# Fitting an antibody to a phage head-tail connector protein

A surface that mixes charged and nonpolar groups poses a chemical problem: a binder must cover the nonpolar parts without leaving the neighboring charges short of water or partners. The target here, a phage gp6-like head-tail connector protein from Rhodobacterales, presents glutamate-rich helices beside a loop bearing arginine, tryptophan and histidine. The binder is an antibody Fv.

Target sequence: MVALVQLEETKLALRVWHDDDDIDLSGIIEAASEAVIDYLDTRAESYLTFDSGGDIASESSVPEKIKRATMIVCQHLYEPDDDAKMGPGGLPHRAEMLLYRLADPPLA

Starting design: VH: QVQLQQSGPRLVRPSQTLSLTCAISGDSVSNSFRMWSWIRQSPSRGLEWLGRTLMVYEVLNDYAVSVKSRITVNPDTSRNQFTLQLNSVTPEDTALYYCARDFYDSSGSIPYFDYWGQGTLVTVSS VL: QSALTQPASVSGSPGQSITISCTGTSSDIMKRNKVSWYQQHPDKAPKVLLYEVSKRASGVSSRFSGSKSGNTASLTISGLQAEDQADYHCSSLLNKYEIVFGGGTKLTVL

This is the structural model for those sequences.
């Protein structure tokens, strides 16, 4: 399945200093990546390149705003903050602030 | 080859701000797989980790509780360096200050400091 | 006081093996945490010797080995040489964010 960020950098951002959760974190990365792609909807192909298997062709080609949003979703899934504000699209508000113009183009 | 080169004033008066710079060569302060720390050493307290900066698609910081209210560590991508600012210094802040790269091996380790700067002795006195 | 306790000094003769201990002052600090070890010669920055308890950093002699049992980590130097005379520091996590160092051990080669 698709991954917009790598496990090792995700562990760094979350300060996870062990490998006990690697399987869980890999699943979280997949879930977060799918949620971000779903939020972008039909616009995802404007910013992301997929290979023939439906995976990201190169993580280095993923725009940094999309990686930042994915990392915010990963943090929310791994260490939920019940006080975190959720956006109307179902992602944490901070993540939607990075994605909304990419997903919802101007009326023109 | 990674190298860390420190610079900054060596004498600071009490109540002022201690400012140091660490220039990086052979790596990037924006490397999303690395962290960048300041550590100090004194005869009475030994080695003390002060704080770090890391850039994983945003700037993140962690600070030691003992200095959290006074410390700022900032990356500078344009100059490939990171800085330490320690406010409201007292003579107890007199120490040999080091910058270091925090390295994490994916095999489940804690971060360790694989490259260190040369050290800057900072004296806080009137 | 540091959360990691090291002996202030140890000594040994050339060719001998010596061990430096690093003990958590709280029963939980070393329970799941790994340890790193640093060598520091006078007027020099520390240099990492071991990480993850027992893994040697690049270029570090196999004479340096590490172990951990319970709340205590150990650095063992076999075949002691004059250039091993230095300060040795252990480090670990204090919590999720903070790194702590032991007080350091001065090794004297007799």
């Amino acid at each position: 399945m698709v991954a917009l960020v790598q496990l090792e950098e995700t562990k760094l951002a979350l300060r996870v200093w062990h490998d006990d959760d690697d399987i869980d974190l890999s699943g979280i990365i997949e879930a977060a990546s799918e949620a971000v792609i779903d939020y972008l909807d039909t616009r995802a192909e404007s910013y992301l390149t997929f290979d023939s298997g439906g995976d990201i062709a190169s993580e280095s080609s993923v725009p940094e705003k999309i990686k930042r949003a994915t990392m915010i979703v990963c943090q929310h899934l791994y260490e939920p903050d019940d006080d975190a504000k959720m956006g109307p699209g179902g992602l944490p508000h901070r993540a939607e602030m990075l994605l909304y113009r990419l997903a919802d183009p101007p009326l023109a | 080859q990674v190298q860390l080169q420190q610079s900054g004033p060596r004498l600071v008066r009490p109540s002022q701000t201690l400012s140091l710079t660490c220039a990086i060569s052979g790596d990037s302060v924006s490397n999303s797989f690395r962290m960048w720390s300041w550590i100090r050493q004194s005869p009475s307290r030994g080695l003390e980790w002060l704080g770090r900066t890391l850039m994983v698609y945003e700037v993140l910081n962690d600070y030691a509780v003992s200095v959290k209210s006074r410390i700022t560590v900032n990356p500078d991508t344009s100059r490939n360096q990171f800085t330490l600012q320690l406010n409201s210094v007292t003579p107890e802040d007199t120490a040999l200050y080091y910058c270091a790269r925090d390295f994490y091996d994916s095999s489940g380790s804690i971060p360790y400091f694989d490259y260190w700067g040369q050290g800057t002795l900072v004296t806080v006195s009137s | 006081q540091s959360a990691l306790t090291q002996p202030a000094s140890v000594s040994g003769s050339p060719g001998q093996s010596i061990t430096i201990s690093c003990t958590g002052t709280s029963s939980d600090i070393m329970k799941r945490n790994k340890v790193s070890w640093y060598q520091q010669h006078p007027d020099k920055a520390p240099k990492v010797l071991l990480y993850e308890v027992s893994k040697r950093a690049s270029g570090v002699s196999s004479r340096f080995s590490g172990s951990k049992s319970g709340n205590t980590a150990s650095l063992t130097i076999s075949g002691l040489q004059a250039e091993d005379q230095a300060d040795y520091h252990c480090s670990s996590l204090l919590n999720k964010y903070e790194i702590v160092f032991g007080g350091g051990t001065k090794l004297t080669v007799l």

Residues are numbered sequentially along each chain, not by an antibody convention. All structures and outcomes below are computed, and none has been confirmed by experiment. Each variant is built on and compared with the best design so far, called the template.

## Around the target's loop

The first variant carries heavy-chain S109→E, in CDR-H3, and is predicted to be neutral for binding. Serine and glutamate both only graze target W17, so the added charge has little to act on. Heavy-chain Y57 loses its hydrogen bond to target K67 at no evident cost. The starting design remains the template.

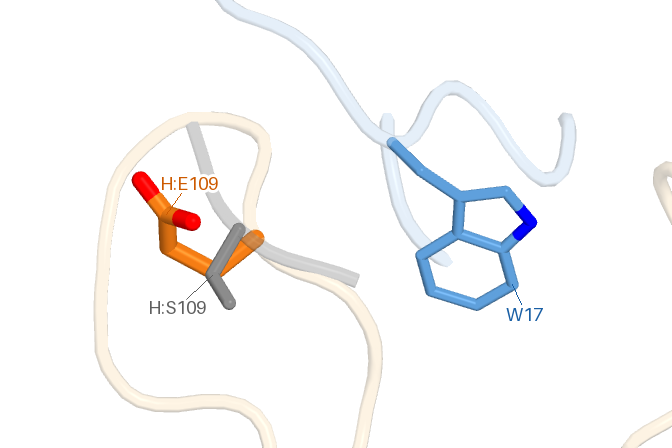
Heavy-chain S109→E beside target W17, with the old side chain in gray, the new one in orange and target residues in blue. Throughout, dashed lines are the polar contacts of just the one model drawn; the text follows the consensus of the predictions, so the two can differ.

With light-chain K34→Y, in CDR-L1, the binder likely ranks above the template. The lysine has no steady partner, whereas tyrosine lies against target W17 and hydrogen-bonds to its backbone. Heavy-chain S109 and light-chain R32 also settle against target H18, although heavy-chain R52 comes near the like charge of target R15. Either adding the ring or removing the lysine could account for the gain. This variant becomes the template.

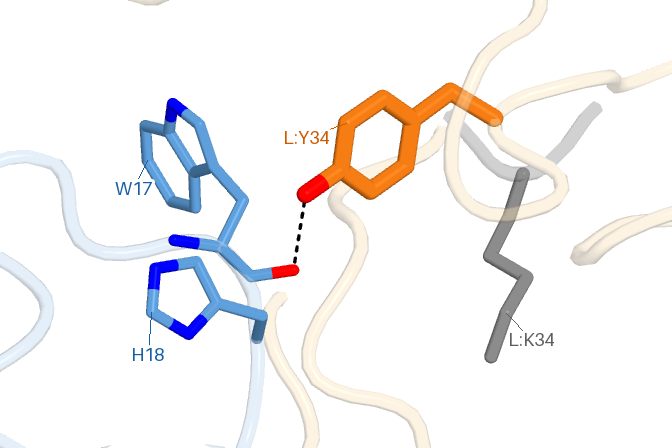
Light-chain K34→Y with target W17 and H18.

For heavy-chain L60→R, in CDR-H2, predicted binding is steady. Arginine keeps the leucine's contacts with target A13 and R15, but brings a positive charge near R15, and heavy-chain S109 slips off target H18. The arginine's hydrocarbon stem may stand in for leucine. The template keeps L60.

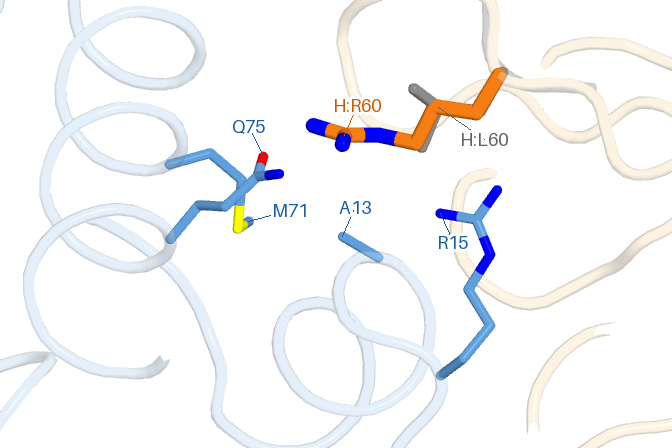
Heavy-chain L60→R with target A13, R15, M71 and Q75.

The replacement heavy-chain S109→F is predicted to be strongly destabilizing for binding. Serine rests against target H18, while phenylalanine lies against target E8 and K11 on the helix. This relocation suggests that the large ring disturbs the way CDR-H3 sits, at a cost its new contacts cannot repay.

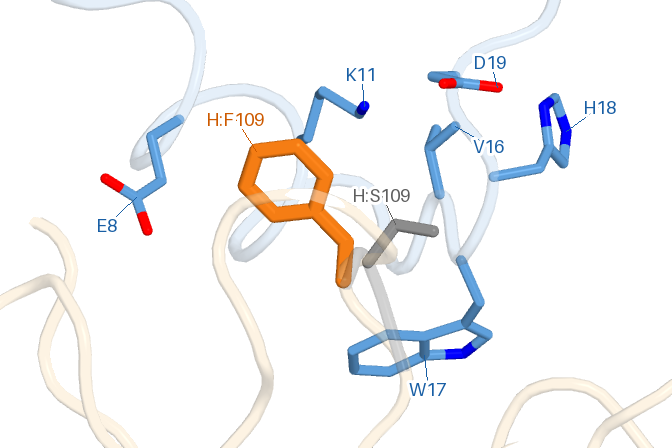
Heavy-chain S109→F among target E8, K11, W17 and H18.

## CDR-H2 and CDR-L1

With heavy-chain V56→K, the binder likely ranks far below the template. Valine fits against target E9, L12 and A13. The variant cannot be placed reliably on the target, so its contacts are unknown. A long, charged side chain probably fits poorly in this close, partly nonpolar space, even with a glutamate nearby.

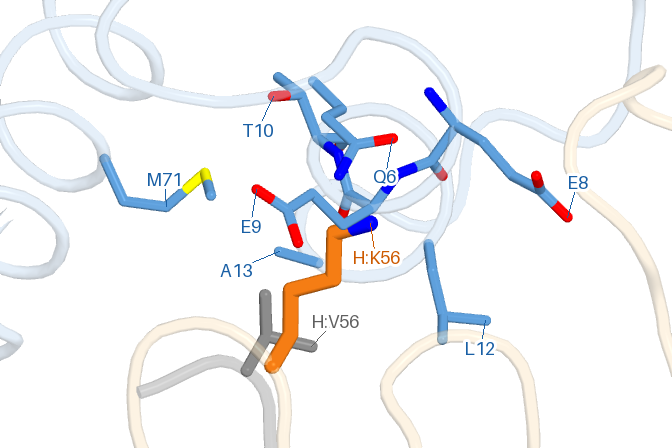
Heavy-chain V56→K, laid onto the template's pose, among target residues including E9, L12 and A13.

For light-chain Y34→F, predicted binding holds level. Phenylalanine still lies against target W17, but lacks the hydroxyl that bonds to its backbone. That hydrogen bond therefore seems dispensable. Tyrosine stays in the template.

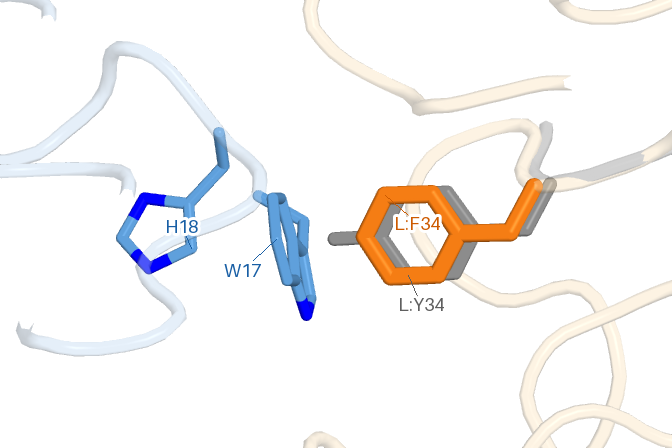
Light-chain Y34→F with target W17 and H18.

Light-chain R32→S and Y34→N together are predicted to be neutral for binding. Serine gives up the arginine's contact with target H18 and its salt bridge to target D20, and asparagine only brushes target W17. The contacts do not explain why these losses are tolerated. Possibly the earlier gain at position 34 owes more to removing lysine than to adding a ring, though a paired change cannot settle this. Neither replacement is kept.

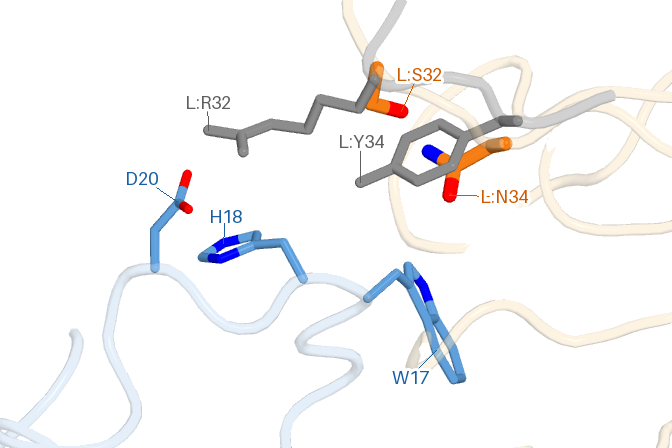
Light-chain R32→S and Y34→N with target W17, H18 and D20.

With heavy-chain Y57→G, the binder likely falls far below the template. The tyrosine spreads across target E9, E64, K67, R68 and M71, hydrogen-bonding to E9 and K67. Glycine scarcely reaches E64 and R68. Elsewhere, heavy-chain L60 leaves target A13, and light-chain K96 loses its bond to the backbone of target L14. Tyrosine appears to anchor the binder, its ring covering the hydrocarbon portions of long side chains while its hydroxyl meets their charged ends.

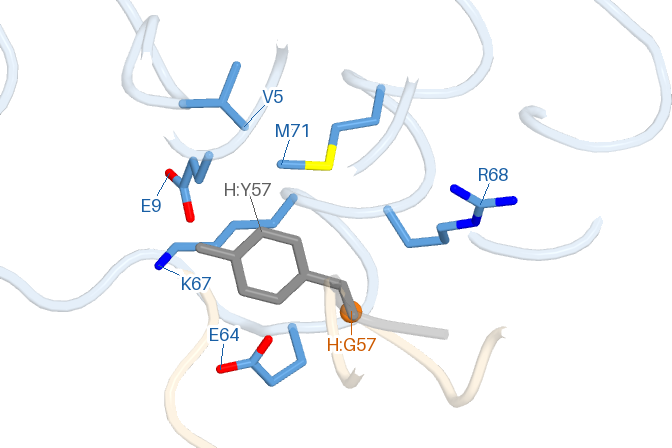
Heavy-chain Y57→G with target V5, E9, E64, K67, R68 and M71.

## The heavy-chain loops across helix and loop

For heavy-chain F33→L with heavy-chain S109→E, predicted binding is higher. Leucine, in CDR-H1, meets target E8 and E9 just as phenylalanine does. Position 109 trades its contact with target H18 for a glancing one with W17, and heavy-chain Y104 leaves target E8. These contacts offer no clear reason for the gain, and this variant alone cannot assign the credit. Both replacements enter the template.

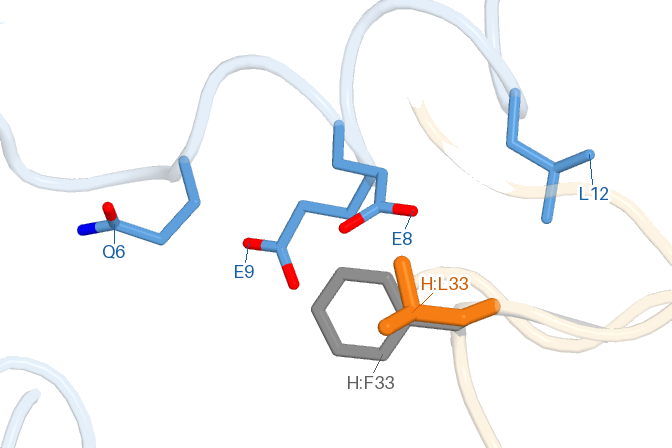
Heavy-chain F33→L with target Q6, E8, E9 and L12.

The pair heavy-chain L60→E and E109→I is predicted to be destabilizing for binding. Glutamate exchanges the leucine's packing against target A13 and R15 for a salt bridge to R15, while isoleucine gains contact with target W17 and H18. Further contacts form elsewhere, so the loss is not obvious from the structure. The salt bridge may not repay the lost nonpolar packing, or the glutamate at 109 may be missed.

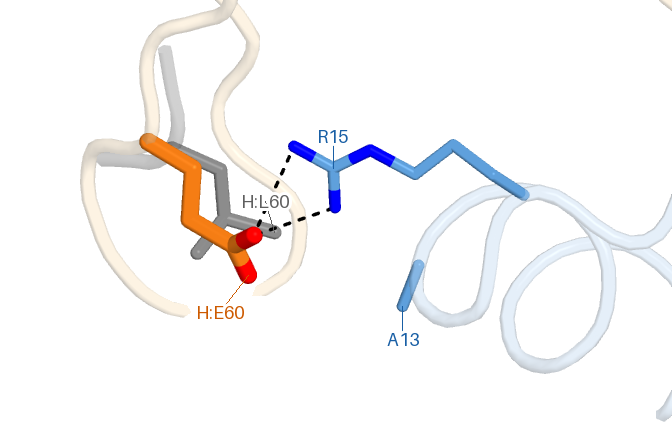
Heavy-chain L60→E with target A13 and R15.

With heavy-chain I110→G, in CDR-H3, the binder likely ranks above the template. Isoleucine hardly meets target W17, but glycine forms a backbone-to-backbone hydrogen bond with it. Heavy-chain Y104 also gains hydrogen bonds to target K11 and the backbone of H18. Some contacts lapse, including the bond from light-chain Y34 to target W17 and the contact of heavy-chain V56 with target L12. Glycine's small size and conformational freedom plausibly let the two backbones approach. This variant becomes the template.

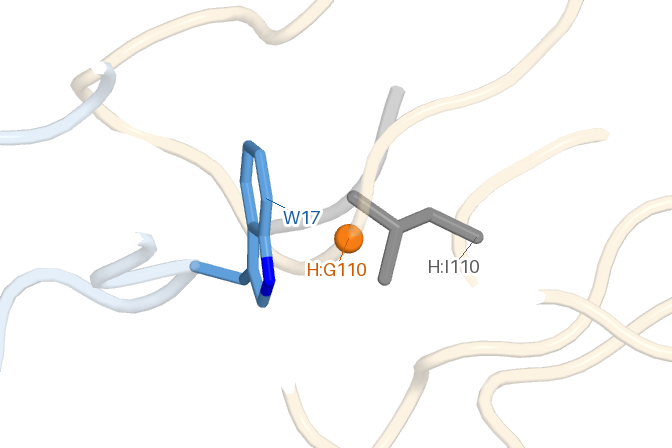
Heavy-chain I110→G beside target W17.

For heavy-chain L33→F, predicted binding is lower. The restored ring keeps the contacts with target E8 and E9 and adds one with Q6, so more contact is not necessarily a better fit. This variant isolates position 33 and suggests that leucine contributes to the earlier paired gain, perhaps because it sits more easily against the helix.

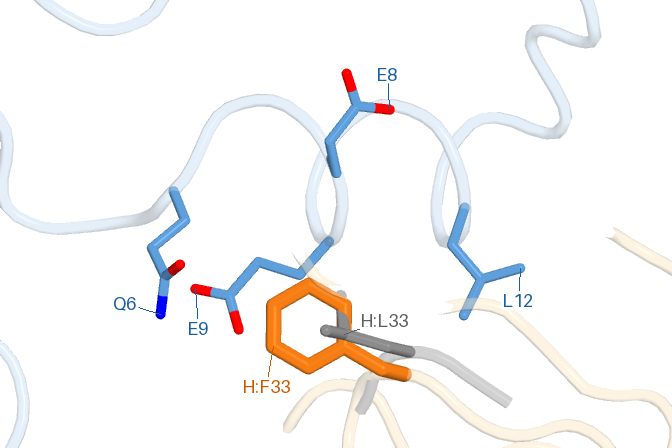
Heavy-chain L33→F with target Q6, E8, E9 and L12.

Combining heavy-chain M55→A and E109→S is predicted to be strongly destabilizing for binding. Neither residue at 55 has a steady target contact. Glutamate at 109 rests against target H18 in this template, whereas serine only skims W17. Heavy-chain Y57 shifts its packing from target E9 and E64 toward A13, and heavy-chain Y104 loses its bond to target K11. Methionine may support the shape of CDR-H2, but the effects of the two replacements cannot be separated.

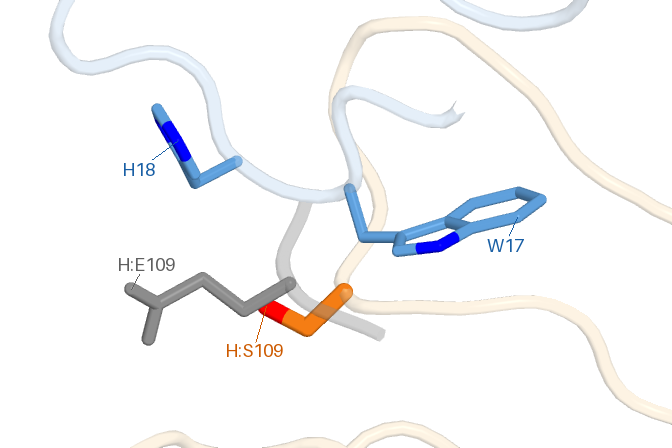
Heavy-chain E109→S with target W17 and H18.

## Beside the target's charged side chains

With heavy-chain S32→R, the binder likely ranks alongside the template. The serine's hydrogen bond to target E9 gives way to packing and a salt bridge, but arginine also approaches the positive charge of target K67. Attraction and repulsion may roughly cancel, and serine is retained.

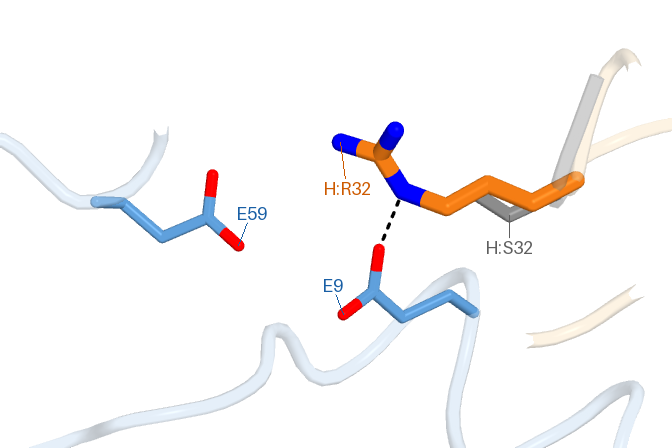
Heavy-chain S32→R with target E9 and E59.

For heavy-chain S106→Q, in CDR-H3, predicted binding is steady. Glutamine preserves the contact with target E8 and the backbone hydrogen bond to K11, and also reaches L7. A bond made by the backbone need not depend on the side chain, which may explain the tolerance. The template is unchanged.

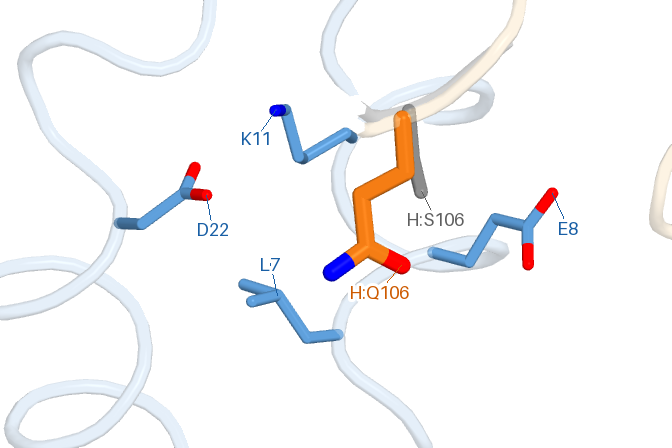
Heavy-chain S106→Q with target L7, E8, K11 and D22.

On the present template, heavy-chain L60→R is again predicted to be neutral for binding. Arginine keeps the contact with target A13, but this time sits near the charge of R15 without packing against it. Heavy-chain R52 is no longer close to that charge, so one repulsion may simply replace another. Leucine stays.

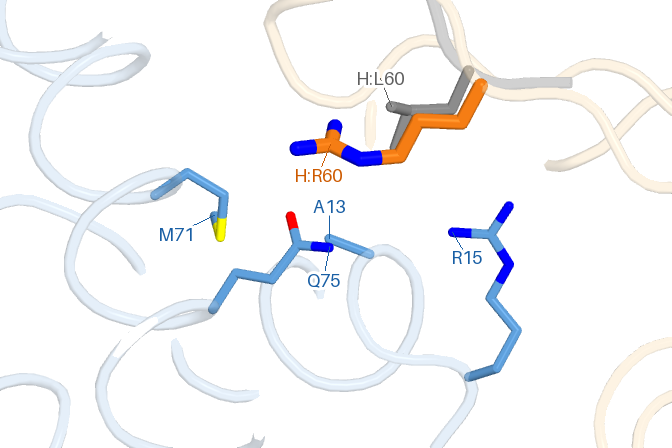
Heavy-chain L60→R with target A13, R15, M71 and Q75.

With heavy-chain L33→D, the binder likely ranks far below the template. Leucine lies against target E8 and E9, whereas aspartate holds no lasting contact. The hydrogen bond from heavy-chain S32 to target E9 and the salt bridge from heavy-chain E58 to target R68 also disappear. The two glutamates probably repel the new carboxylate and push CDR-H1 away.

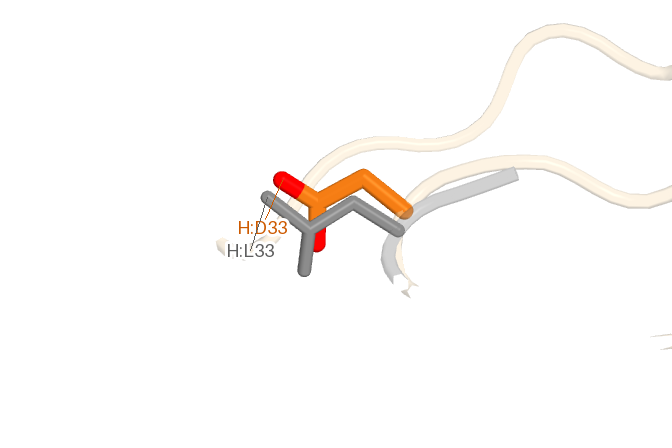
Heavy-chain L33→D, with the template laid onto the variant's pose and no target residue near enough to draw.

## The interface as a whole

The best design carries light-chain K34→Y and heavy-chain F33→L, S109→E and I110→G. Its complex is modelled with confidence, and its predicted binding is far better than that of the starting design.

Final design: VH: QVQLQQSGPRLVRPSQTLSLTCAISGDSVSNSLRMWSWIRQSPSRGLEWLGRTLMVYEVLNDYAVSVKSRITVNPDTSRNQFTLQLNSVTPEDTALYYCARDFYDSSGEGPYFDYWGQGTLVTVSS VL: QSALTQPASVSGSPGQSITISCTGTSSDIMKRNYVSWYQQHPDKAPKVLLYEVSKRASGVSSRFSGSKSGNTASLTISGLQAEDQADYHCSSLLNKYEIVFGGGTKLTVL

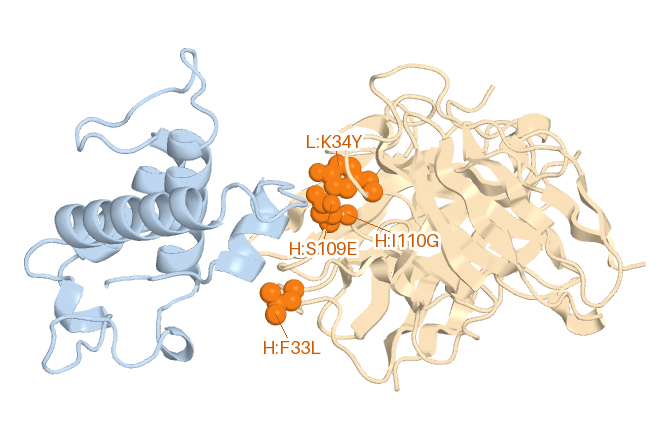
The final complex, with the target in pale blue, the binder in pale orange and the side chains that differ from the start as orange spheres.

Against the target's helices, the predictions favor uncharged heavy-chain residues of suitable size: tyrosine at 57 to span the helices, compact valine at 56, and leucine over phenylalanine at 33. At the target's loop, they favor glycine at heavy-chain 110, bonded to the backbone of target W17. Heavy-chain M35, Y104 and P111 and light-chain L93 surround that tryptophan, although no variant tests them. Light-chain 34 does better with tyrosine or phenylalanine than with lysine, and accepts asparagine in the pair tried. Heavy-chain M55 and E109 are best kept together.

The predictions disfavor aspartate at heavy-chain 33, lysine at 56, glycine at 57 and phenylalanine at 109. They tolerate arginine at heavy-chain 32 or 60 and glutamine at 106, without reward. Although this site is rich in charges, neither variant whose new side chain forms a salt bridge improves predicted binding. The modelled interface seems to depend more on close side-chain fit and on backbone contact with the target's loop.